# Reshaping a nanobody against ribosomal protein uL5

Our starting design was a nanobody set against the large ribosomal subunit protein uL5 of Pyrococcus horikoshii, touching it mainly through CDR2, CDR3 and part of the framework. All structures and binding effects here are computational calls from a model's assessment of the interface, and none was measured.

Target sequence: MPVSIPNREEILADWEAHPMRRPRIQKVTINIGVGESGERLTKAEIMLQRLTGQKPIRRKAKKTNRDFGIRRGEPIAVKVTLRGPKAYEMLKRLLAAVDYKLKASSFDEHGNVCFGIEEHINIPGVEYDPEIGIFGMDVCVTLERPGFRVARRKRKRARIPTRHKLTKEEGMLYMMEEFGVEIVEEEG

Starting nanobody: QLQLVESGGGLVQAGGSMRLSCAASGTEDVNVMGWHRQAPGKQRELVAKILFRNPTYDDSVKGRFTISRDNTKNTVYLQMNSLKVEDTAVYYCAAYNFYYDSDPYWGQGTQVTVSS

The two are predicted to dock like this:
């Protein structure tokens, strides 16, 4: 079920009148957790580097957890953080992998959104490589309002209203307007 | 703070199927979720885990059980097919974030009984 934004017109008018209030992408983070070190993690790392053109970092467990079979210091996930135009262009491809559909519940109270891609081969421009295999990933989009930099300058200034923080509705509307995302409600 | 609530357990005949659900509330950043079970007189054992979107299974359930995670909720499922009497146990949901060095949060458990 598609979602409507009740205050859509108010938000759009606000952005038209105050361009610095229109959100932008701060970063796009892609995480691939494998649950084990070794060959599979290396394959995930290679795949993520091919996808993004950026070297991923390996993430290590800080504590041994015997219940889940994870050892301290074991590299079990890879992550890449994209910023700027690279983040924007990659996000288009990532959204295509989910048919530009996101759930309203995936947005937090500050308009950031995370979604999952079950198989990386669904991303446009990605070919199946049997030596790499298939991986799922989590994608998180962090939005920001450019006016935060203006508010933090050292010169004398008026107090900055709390409206500098993005809202869930603004994040949803931004994704709809910028990327053509269809936002749906979860069934109960 | 993380609260885990399991549901879906009960009595089922051998060869049958059952799906367990575990809803996590109050969490921002769990990246490991899983199911453990404890049969009478035995130690709790890992049945399946999912790290982000990539599952791992104990050999005893591979091919019969499927763990999955809702893309938009901190909800994890365990689909159990071709159930055997040996699968009788209390099933516990667990979750944590391995980056932040937290111990797992545990649910209260749900009983699964497989009758012959």
């Amino acid at each position: 079920m598609p979602v409507s934004i009740p205050n859509r017109e108010e938000i759009l008018a606000d952005w038209e009148a105050h361009p610095m209030r229109r959100p932008r992408i701060q970063k796009v983070t892609i995480n691939i957790g494998v649950g084990e070190s070794g060959e599979r993690l290396t394959k995930a790392e290679i795949m993520l580097q091919r996808l993004t053109g950026q070297k991923p970092i390996r993430r290590k467990a800080k504590k041994t957890n015997r219940d889940f079979g994870i050892r301290r210091g074991e590299p079990i996930a890879v992550k890449v953080t994209l910023r700027g135009p690279k983040a924007y262009e990659m996000l288009k491809r990532l959204l295509a992998a989910v048919d530009y559909k996101l759930k309203a519940s995936s947005f937090d109270e500050h308009g950031n959104v995370c979604f999952g891609i079950e198989e990386h081969i669904n991303i446009p421009g990605v070919e199946y490589d049997p030596e790499i295999g298939i991986f799922g990933m989590d994608v998180c989009v962090t939005l920001e309002r450019p006016g935060f930099r203006v508010a933090r300058r050292k010169r004398k200034r008026a107090r900055i209203p709390t409206r500098h923080k993005l809202t869930k509705e603004e994040g949803m509307l931004y994704m709809m307007e910028e990327f053509g995302v269809e936002i749906v409600e979860e069934e109960g | 703070q993380l609260q885990l609530v399991e549901s879906g357990g009960g009595l089922v005949q051998a060869g049958g199927s059952m799906r367990l659900s575990c809803a996590a509330s109050g969490t921002e950043d769990v990246n490991v979720m899983g199911w453990h079970r404890q049969a009478p007189g035995k130690q709790r054992e890992l049945v399946a885990k999912i790290l982000f979107r990539n599952p791992t299974y104990d050999d005893s359930v591979k091919g019969r059980f499927t763990i999955s995670r809702d893309n938009t909720k901190n909800t994890v499922y365990l689909q159990m097919n071709s159930l055997k009497v040996e699968d009788t146990a209390v099933y516990y949901c667990a979750a944590y974030n391995f980056y932040y060095d937290s111990d797992p949060y545990w649910g209260q458990g749900t009983q699964v009984t497989v009758s012959s």

Residues are numbered sequentially along each chain, without an antibody scheme. The nanobody surrounded target Phe68 with a cluster including Val32, His36, Leu46, Lys49 and Tyr96. Its CDR2 lay across the target segments around Gly33 and Gly136, while CDR3 reached target Arg59, Lys60 and Ile76.

## Phe98→Pro + Tyr99→Phe

We begin in CDR3, where Phe98→Pro + Tyr99→Phe was predicted to boost binding greatly. Phe98 had rested against target Lys60, Ala61, Ile76 and Ala77. Proline kept only Ile76 but added a hydrogen bond between its backbone and that of target Lys62. Phe99 kept the tyrosine's contact with target Arg59 and also reached Lys60 and Ile76.

Proline may have set the loop in a favorable shape, although neither mutation was tested alone. This variant became the running best.

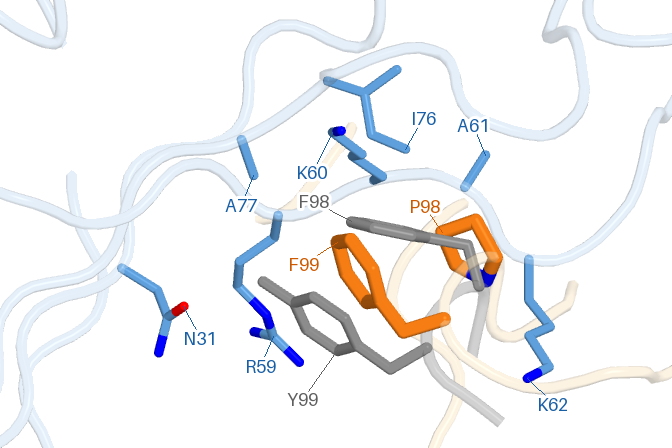
Phe98→Pro + Tyr99→Phe near target Arg59, Lys62 and Ile76, with old side chains gray, new ones orange and target residues blue. In every panel, a dashed line is a polar contact in that particular model; the text counts only contacts that most of the models share.

## Phe52→Thr

With Phe52→Thr in CDR2, the modelled interface improved slightly. The ring had lain against target Asn31, Gly33 and Asp138, whereas threonine hydrogen-bonded to Asp138. A hydroxyl plausibly suited that carboxylate better than a bulky ring did. The mutation was carried forward.

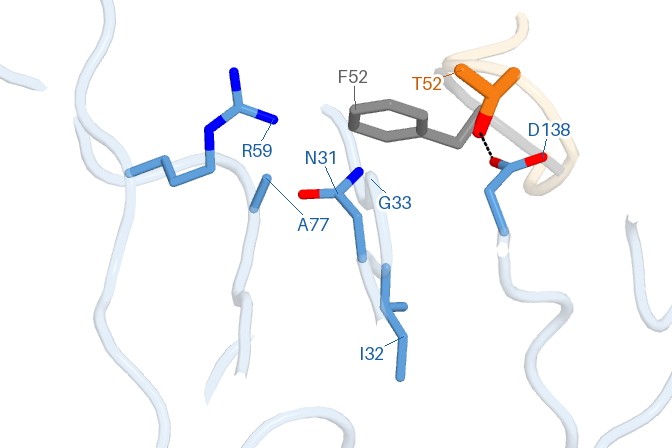
Phe52→Thr beside target Asn31, Gly33 and Asp138.

## Val30→Ile + Thr52→Ile + Tyr100→Leu

The predicted effect of Val30→Ile + Thr52→Ile + Tyr100→Leu was neutral. Ile52 exchanged the hydrogen bond for packing against target Asn31, Ile32, Gly33 and Asp138, perhaps an even trade. Before and after, position 30 in CDR1 had no stable target contact, and position 100 in CDR3 only grazed the surface. The running best stood.

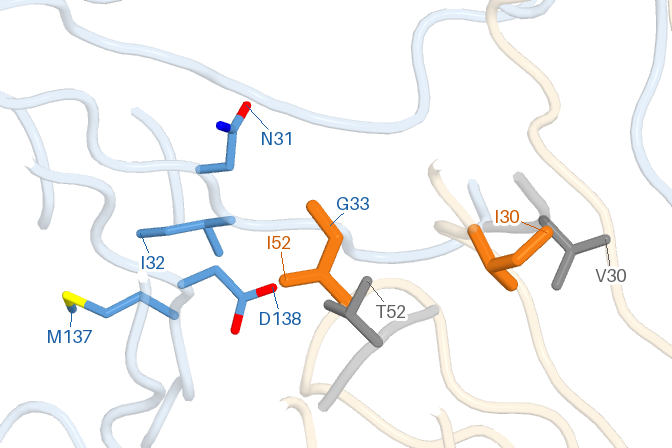
Thr52→Ile and Val30→Ile, shown with target Asn31, Gly33 and Asp138.

## Leu51→His + Asn54→Tyr + Pro104→Tyr

With Leu51→His + Asn54→Tyr + Pro104→Tyr, the modelled interface deteriorated sharply, and the variant was dropped. In CDR2, Leu51 had covered target Gly33, Val34, Gly35 and Ile76; histidine touched Gly35 and Ile70. Tyr54 kept asparagine's hydrogen bond to the target backbone at Gly136 but lost the one at Gly33. In CDR3, Tyr104 gained a bond to the backbone of target Thr64. A poorer CDR2 fit seems the likeliest cause.

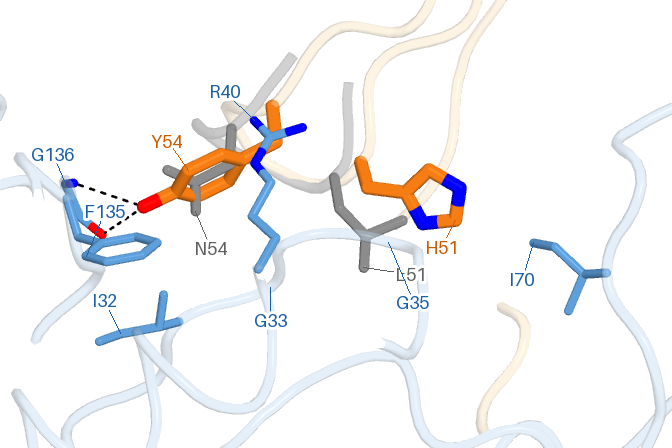
Leu51→His and Asn54→Tyr among target Gly33, Gly35, Ile70 and Gly136.

## Val30→Ile + Thr52→Ile

Val30→Ile + Thr52→Ile, this time with Tyr100 intact, left predicted binding about level. Ile30 again found no lasting partner, and Ile52 again replaced the bond to target Asp138 with broader packing. Neither was kept.

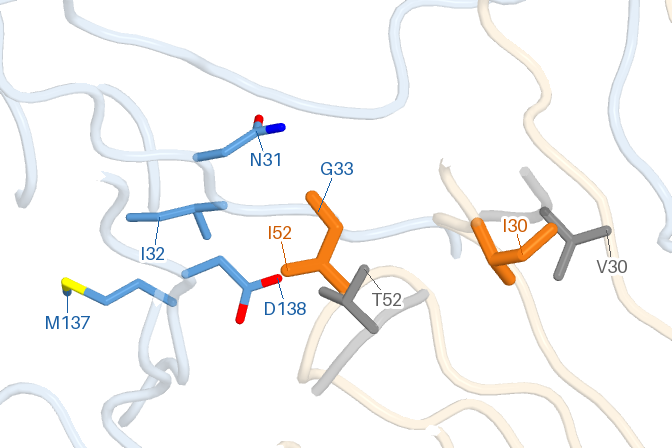
Val30→Ile + Thr52→Ile, shown with target Asn31, Ile32 and Asp138.

## Arg53→Trp + Asn54→Phe

Two aromatics in CDR2, Arg53→Trp + Asn54→Phe, made little difference to the modelled interaction. Arginine's salt bridges to target Glu118 and Asp138 disappeared, but tryptophan lay along Gly116 to Glu118 and hydrogen-bonded to Asp138. Phe54 gave up both bonds to the target backbone and leaned on Val34 and Arg40. New packing may have offset the polar losses. The running best was unchanged.

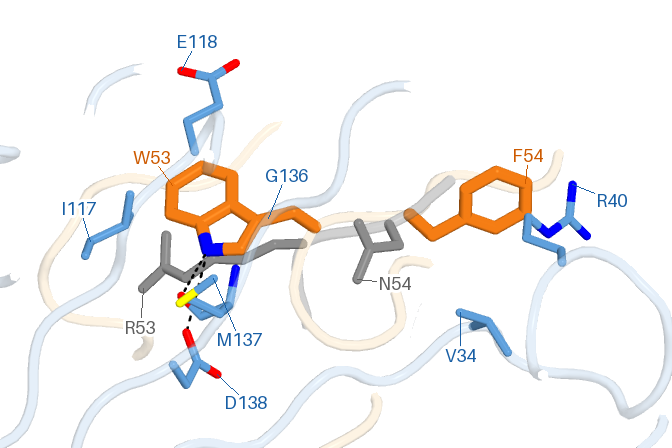
Arg53→Trp + Asn54→Phe with target Val34, Arg40, Glu118 and Asp138.

## Arg53→Met + Tyr96→Ala

Predicted binding held steady with Arg53→Met + Tyr96→Ala, which was not adopted. Methionine stayed against target Gly116, Glu118 and Gly136 without salt bridges, suggesting that those were dispensable. In CDR3, Ala96 lost target Asn65 but still touched Phe68.

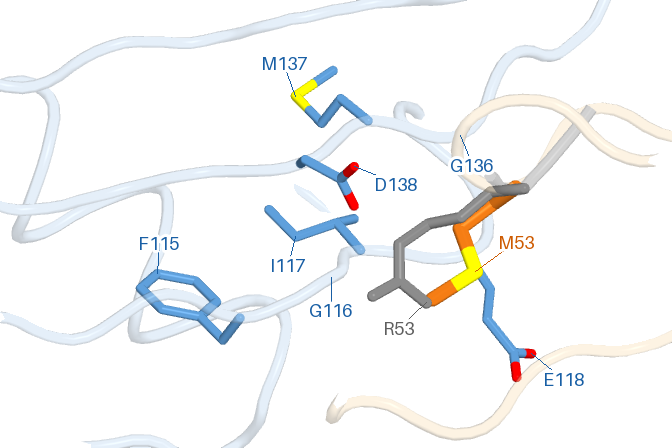
Arg53→Met near target Gly116, Glu118 and Gly136.

## Leu51→Ser + Arg53→Val + Ser102→Ala

Leu51→Ser + Arg53→Val + Ser102→Ala was predicted to diminish binding greatly and was set aside. Ser51 hydrogen-bonded to the backbone of target Gly33 but no longer reached Val34, Gly35 or Ile76. Val53 retained only target Gly136 and Met137, while CDR3 position 102 merely brushed target Lys63 either way. Shrinking two CDR2 side chains probably removed too much packing.

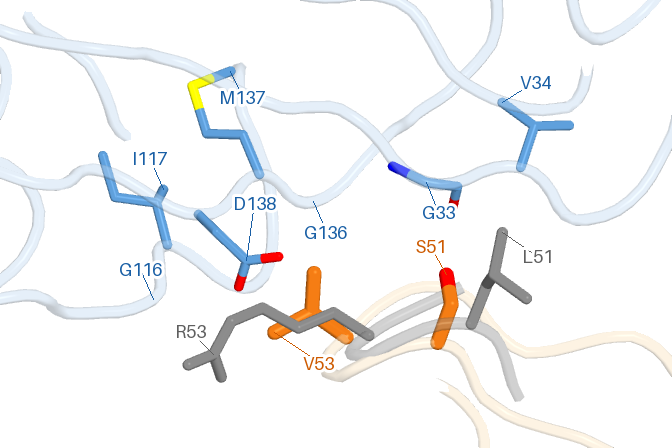
Leu51→Ser and Arg53→Val with target Gly33, Val34, Gly136 and Met137.

## Ser102→Glu

On its own, Ser102→Glu had no clear predicted effect. You might expect glutamate to pair with target Lys63, but like serine it hardly touched that residue. The running best kept serine.

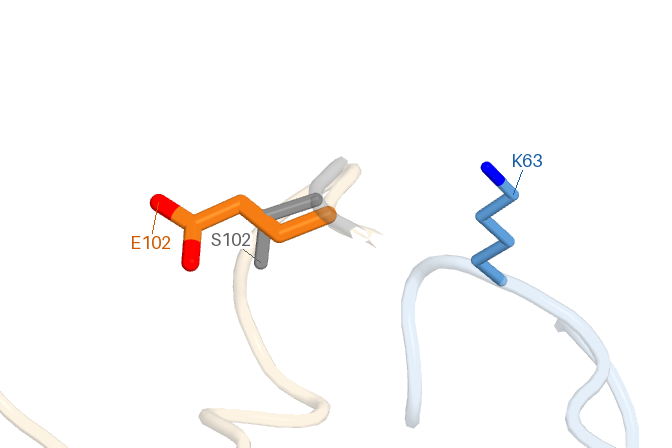
Ser102→Glu beside target Lys63.

## Leu51→Asn + Asn54→Leu + Asp101→Glu

The modelled interaction got much weaker with Leu51→Asn + Asn54→Leu + Asp101→Glu, so none was retained. Asn51 lost target Gly33 and Ile76, and Leu54 touched target Val34 and Phe135 without asparagine's hydrogen bonds. In CDR3, position 101 switched its salt bridge from target Lys63 to Arg72. Swapping the polar and nonpolar side chains in CDR2 may have mismatched both sites.

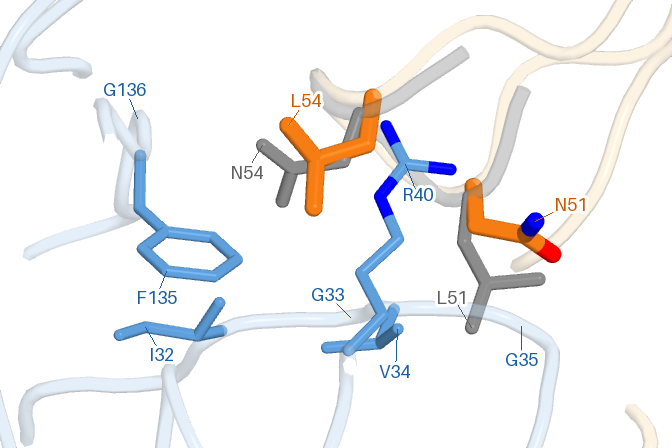
Leu51→Asn and Asn54→Leu near target Gly33, Val34 and Phe135.

## Arg53→Glu + Asp101→Glu

For Arg53→Glu + Asp101→Glu, the predicted effect was neutral, and the running best stayed. Glu53 placed a negative charge near target Glu118 and Asp138, and Glu101 lost the salt bridge to target Lys63. Both look unfavorable, so the contacts do not readily explain this tolerance.

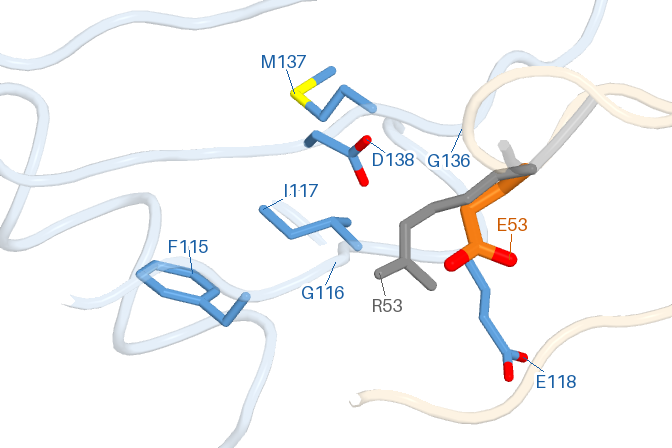
Arg53→Glu beside target Glu118 and Asp138.

## Val32→Leu + Thr52→Ile + Tyr96→Ala

Val32→Leu + Thr52→Ile + Tyr96→Ala had a positive predicted effect and became the running best. Leu32 in CDR1 sat against target Phe68, as valine had, while Ala96 only skimmed target Asn65 and Phe68. Ile52 traded its predecessor's hydrogen bond for contact with target Asn31, Gly33 and Asp138.

Ile52 and Ala96 had each appeared in neutral variants, so it is tempting to credit Leu32, but it was never isolated. The longer leucine and smaller alanine may have fitted around target Phe68 better together.

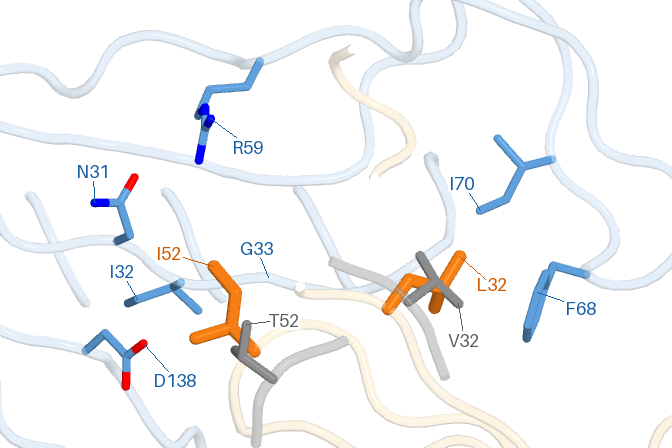
Val32→Leu and Thr52→Ile with target Asn31, Gly33, Phe68 and Asp138.

## Asp101→Gln

Asp101→Gln left the modelled interface about as good as before. In this background the aspartate only grazed target Lys62 and Lys63, so there was probably little to lose. Glutamine settled against Lys62 but was not carried forward.

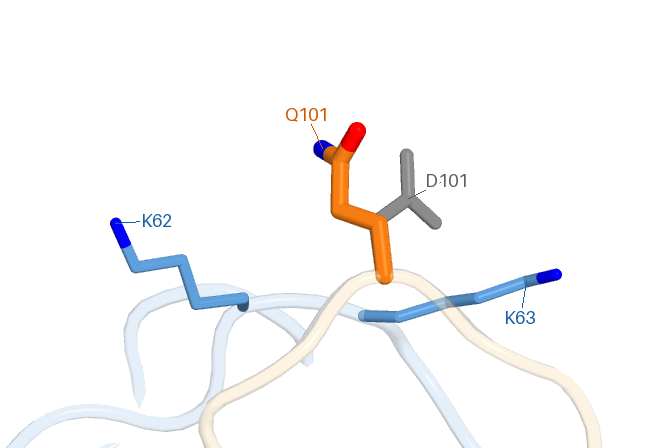
Asp101→Gln near target Lys62 and Lys63.

## Thr56→Glu

Back in CDR2, Thr56→Glu was predicted neither to boost nor to diminish binding. A hydrogen bond to target Arg40 became a salt bridge, but the new charge also sat near target Glu36. Attraction and repulsion may have cancelled, and threonine stayed.

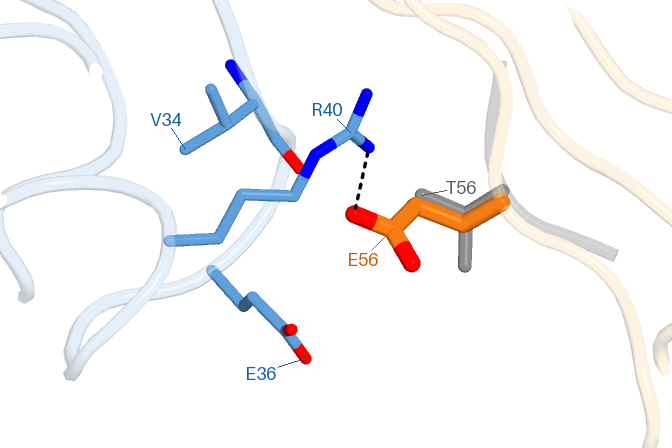
Thr56→Glu with target Glu36 and Arg40.

## Leu32→Met + Arg53→Tyr

With Leu32→Met + Arg53→Tyr, predicted binding was essentially unchanged. Met32 kept target Phe68 and added Ile70. Tyr53 covered much the same target surface as arginine, without the salt bridges, again suggesting that charge mattered little there. The running best remained.

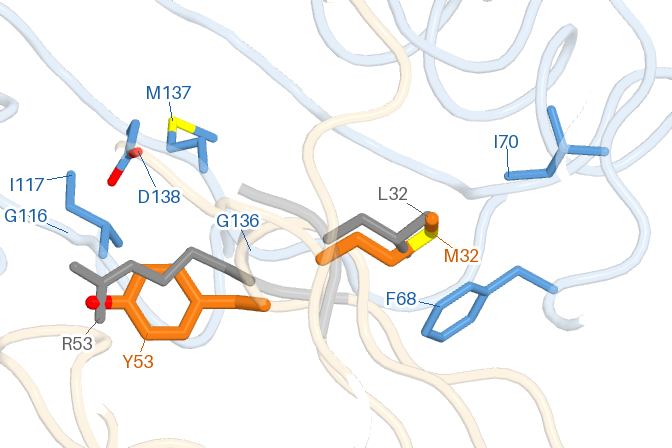
Leu32→Met + Arg53→Tyr near target Phe68, Ile70, Gly116 and Met137.

## Asn54→Leu

Asn54→Leu alone made the modelled interaction weaker and was not kept. Leucine touched target Gly33, Val34, Arg40 and Phe135, but its side chain could not hydrogen-bond to the backbone at Gly33 and Gly136. Binder Thr56 also lost its bond to target Arg40. These losses probably explain the cost; the earlier Phe54 variant may have been compensated by its ring or by Trp53.

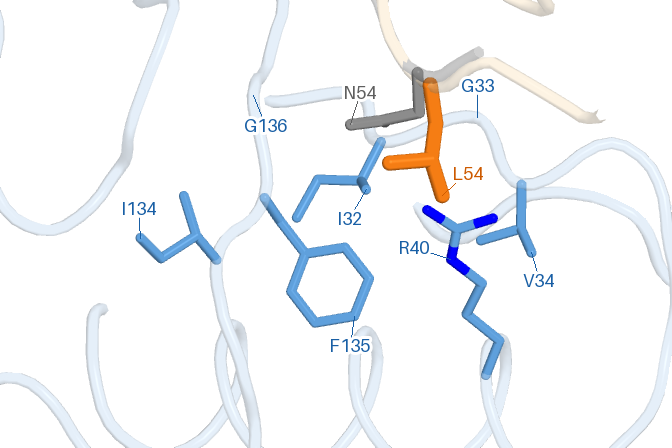
Asn54→Leu among target Gly33, Arg40, Phe135 and Gly136.

## Val32→Leu + Phe52→Ile + Tyr96→Ala + Phe98→Pro + Tyr99→Phe

The best design overall carried these five mutations. Its interface was modelled with confidence, and its predicted binding ranked far above that of the start.

Final nanobody: QLQLVESGGGLVQAGGSMRLSCAASGTEDVNLMGWHRQAPGKQRELVAKILIRNPTYDDSVKGRFTISRDNTKNTVYLQMNSLKVEDTAVYYCAAANPFYDSDPYWGQGTQVTVSS

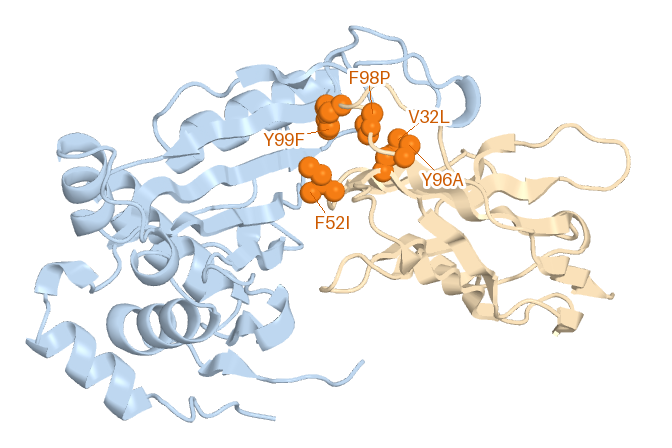
The final complex, with the target pale blue, the nanobody pale orange and side chains that differ from the start as orange spheres.

So what does this target want from a binder? In CDR3, the predictions favor Pro98 with Phe99, pairing backbones with target Lys62 and covering Ile76. Around target Phe68 they favor a largely nonpolar cradle, with Leu32 and a small Ala96 alongside His36, Leu46 and Lys49, three residues that were never varied.

In CDR2, they favor hydrophobic Leu51 against target Gly33 to Gly35, a β-branched residue at 52, and Asn54 bonded to the target backbone. Binder position 53 accepted long or large side chains regardless of charge, while changes at 30, 56 and 100 to 102 brought no evident gain.

The predictions argue against leucine at 54 and against polar replacements for Leu51. Every large predicted loss included such a replacement, though always alongside other mutations.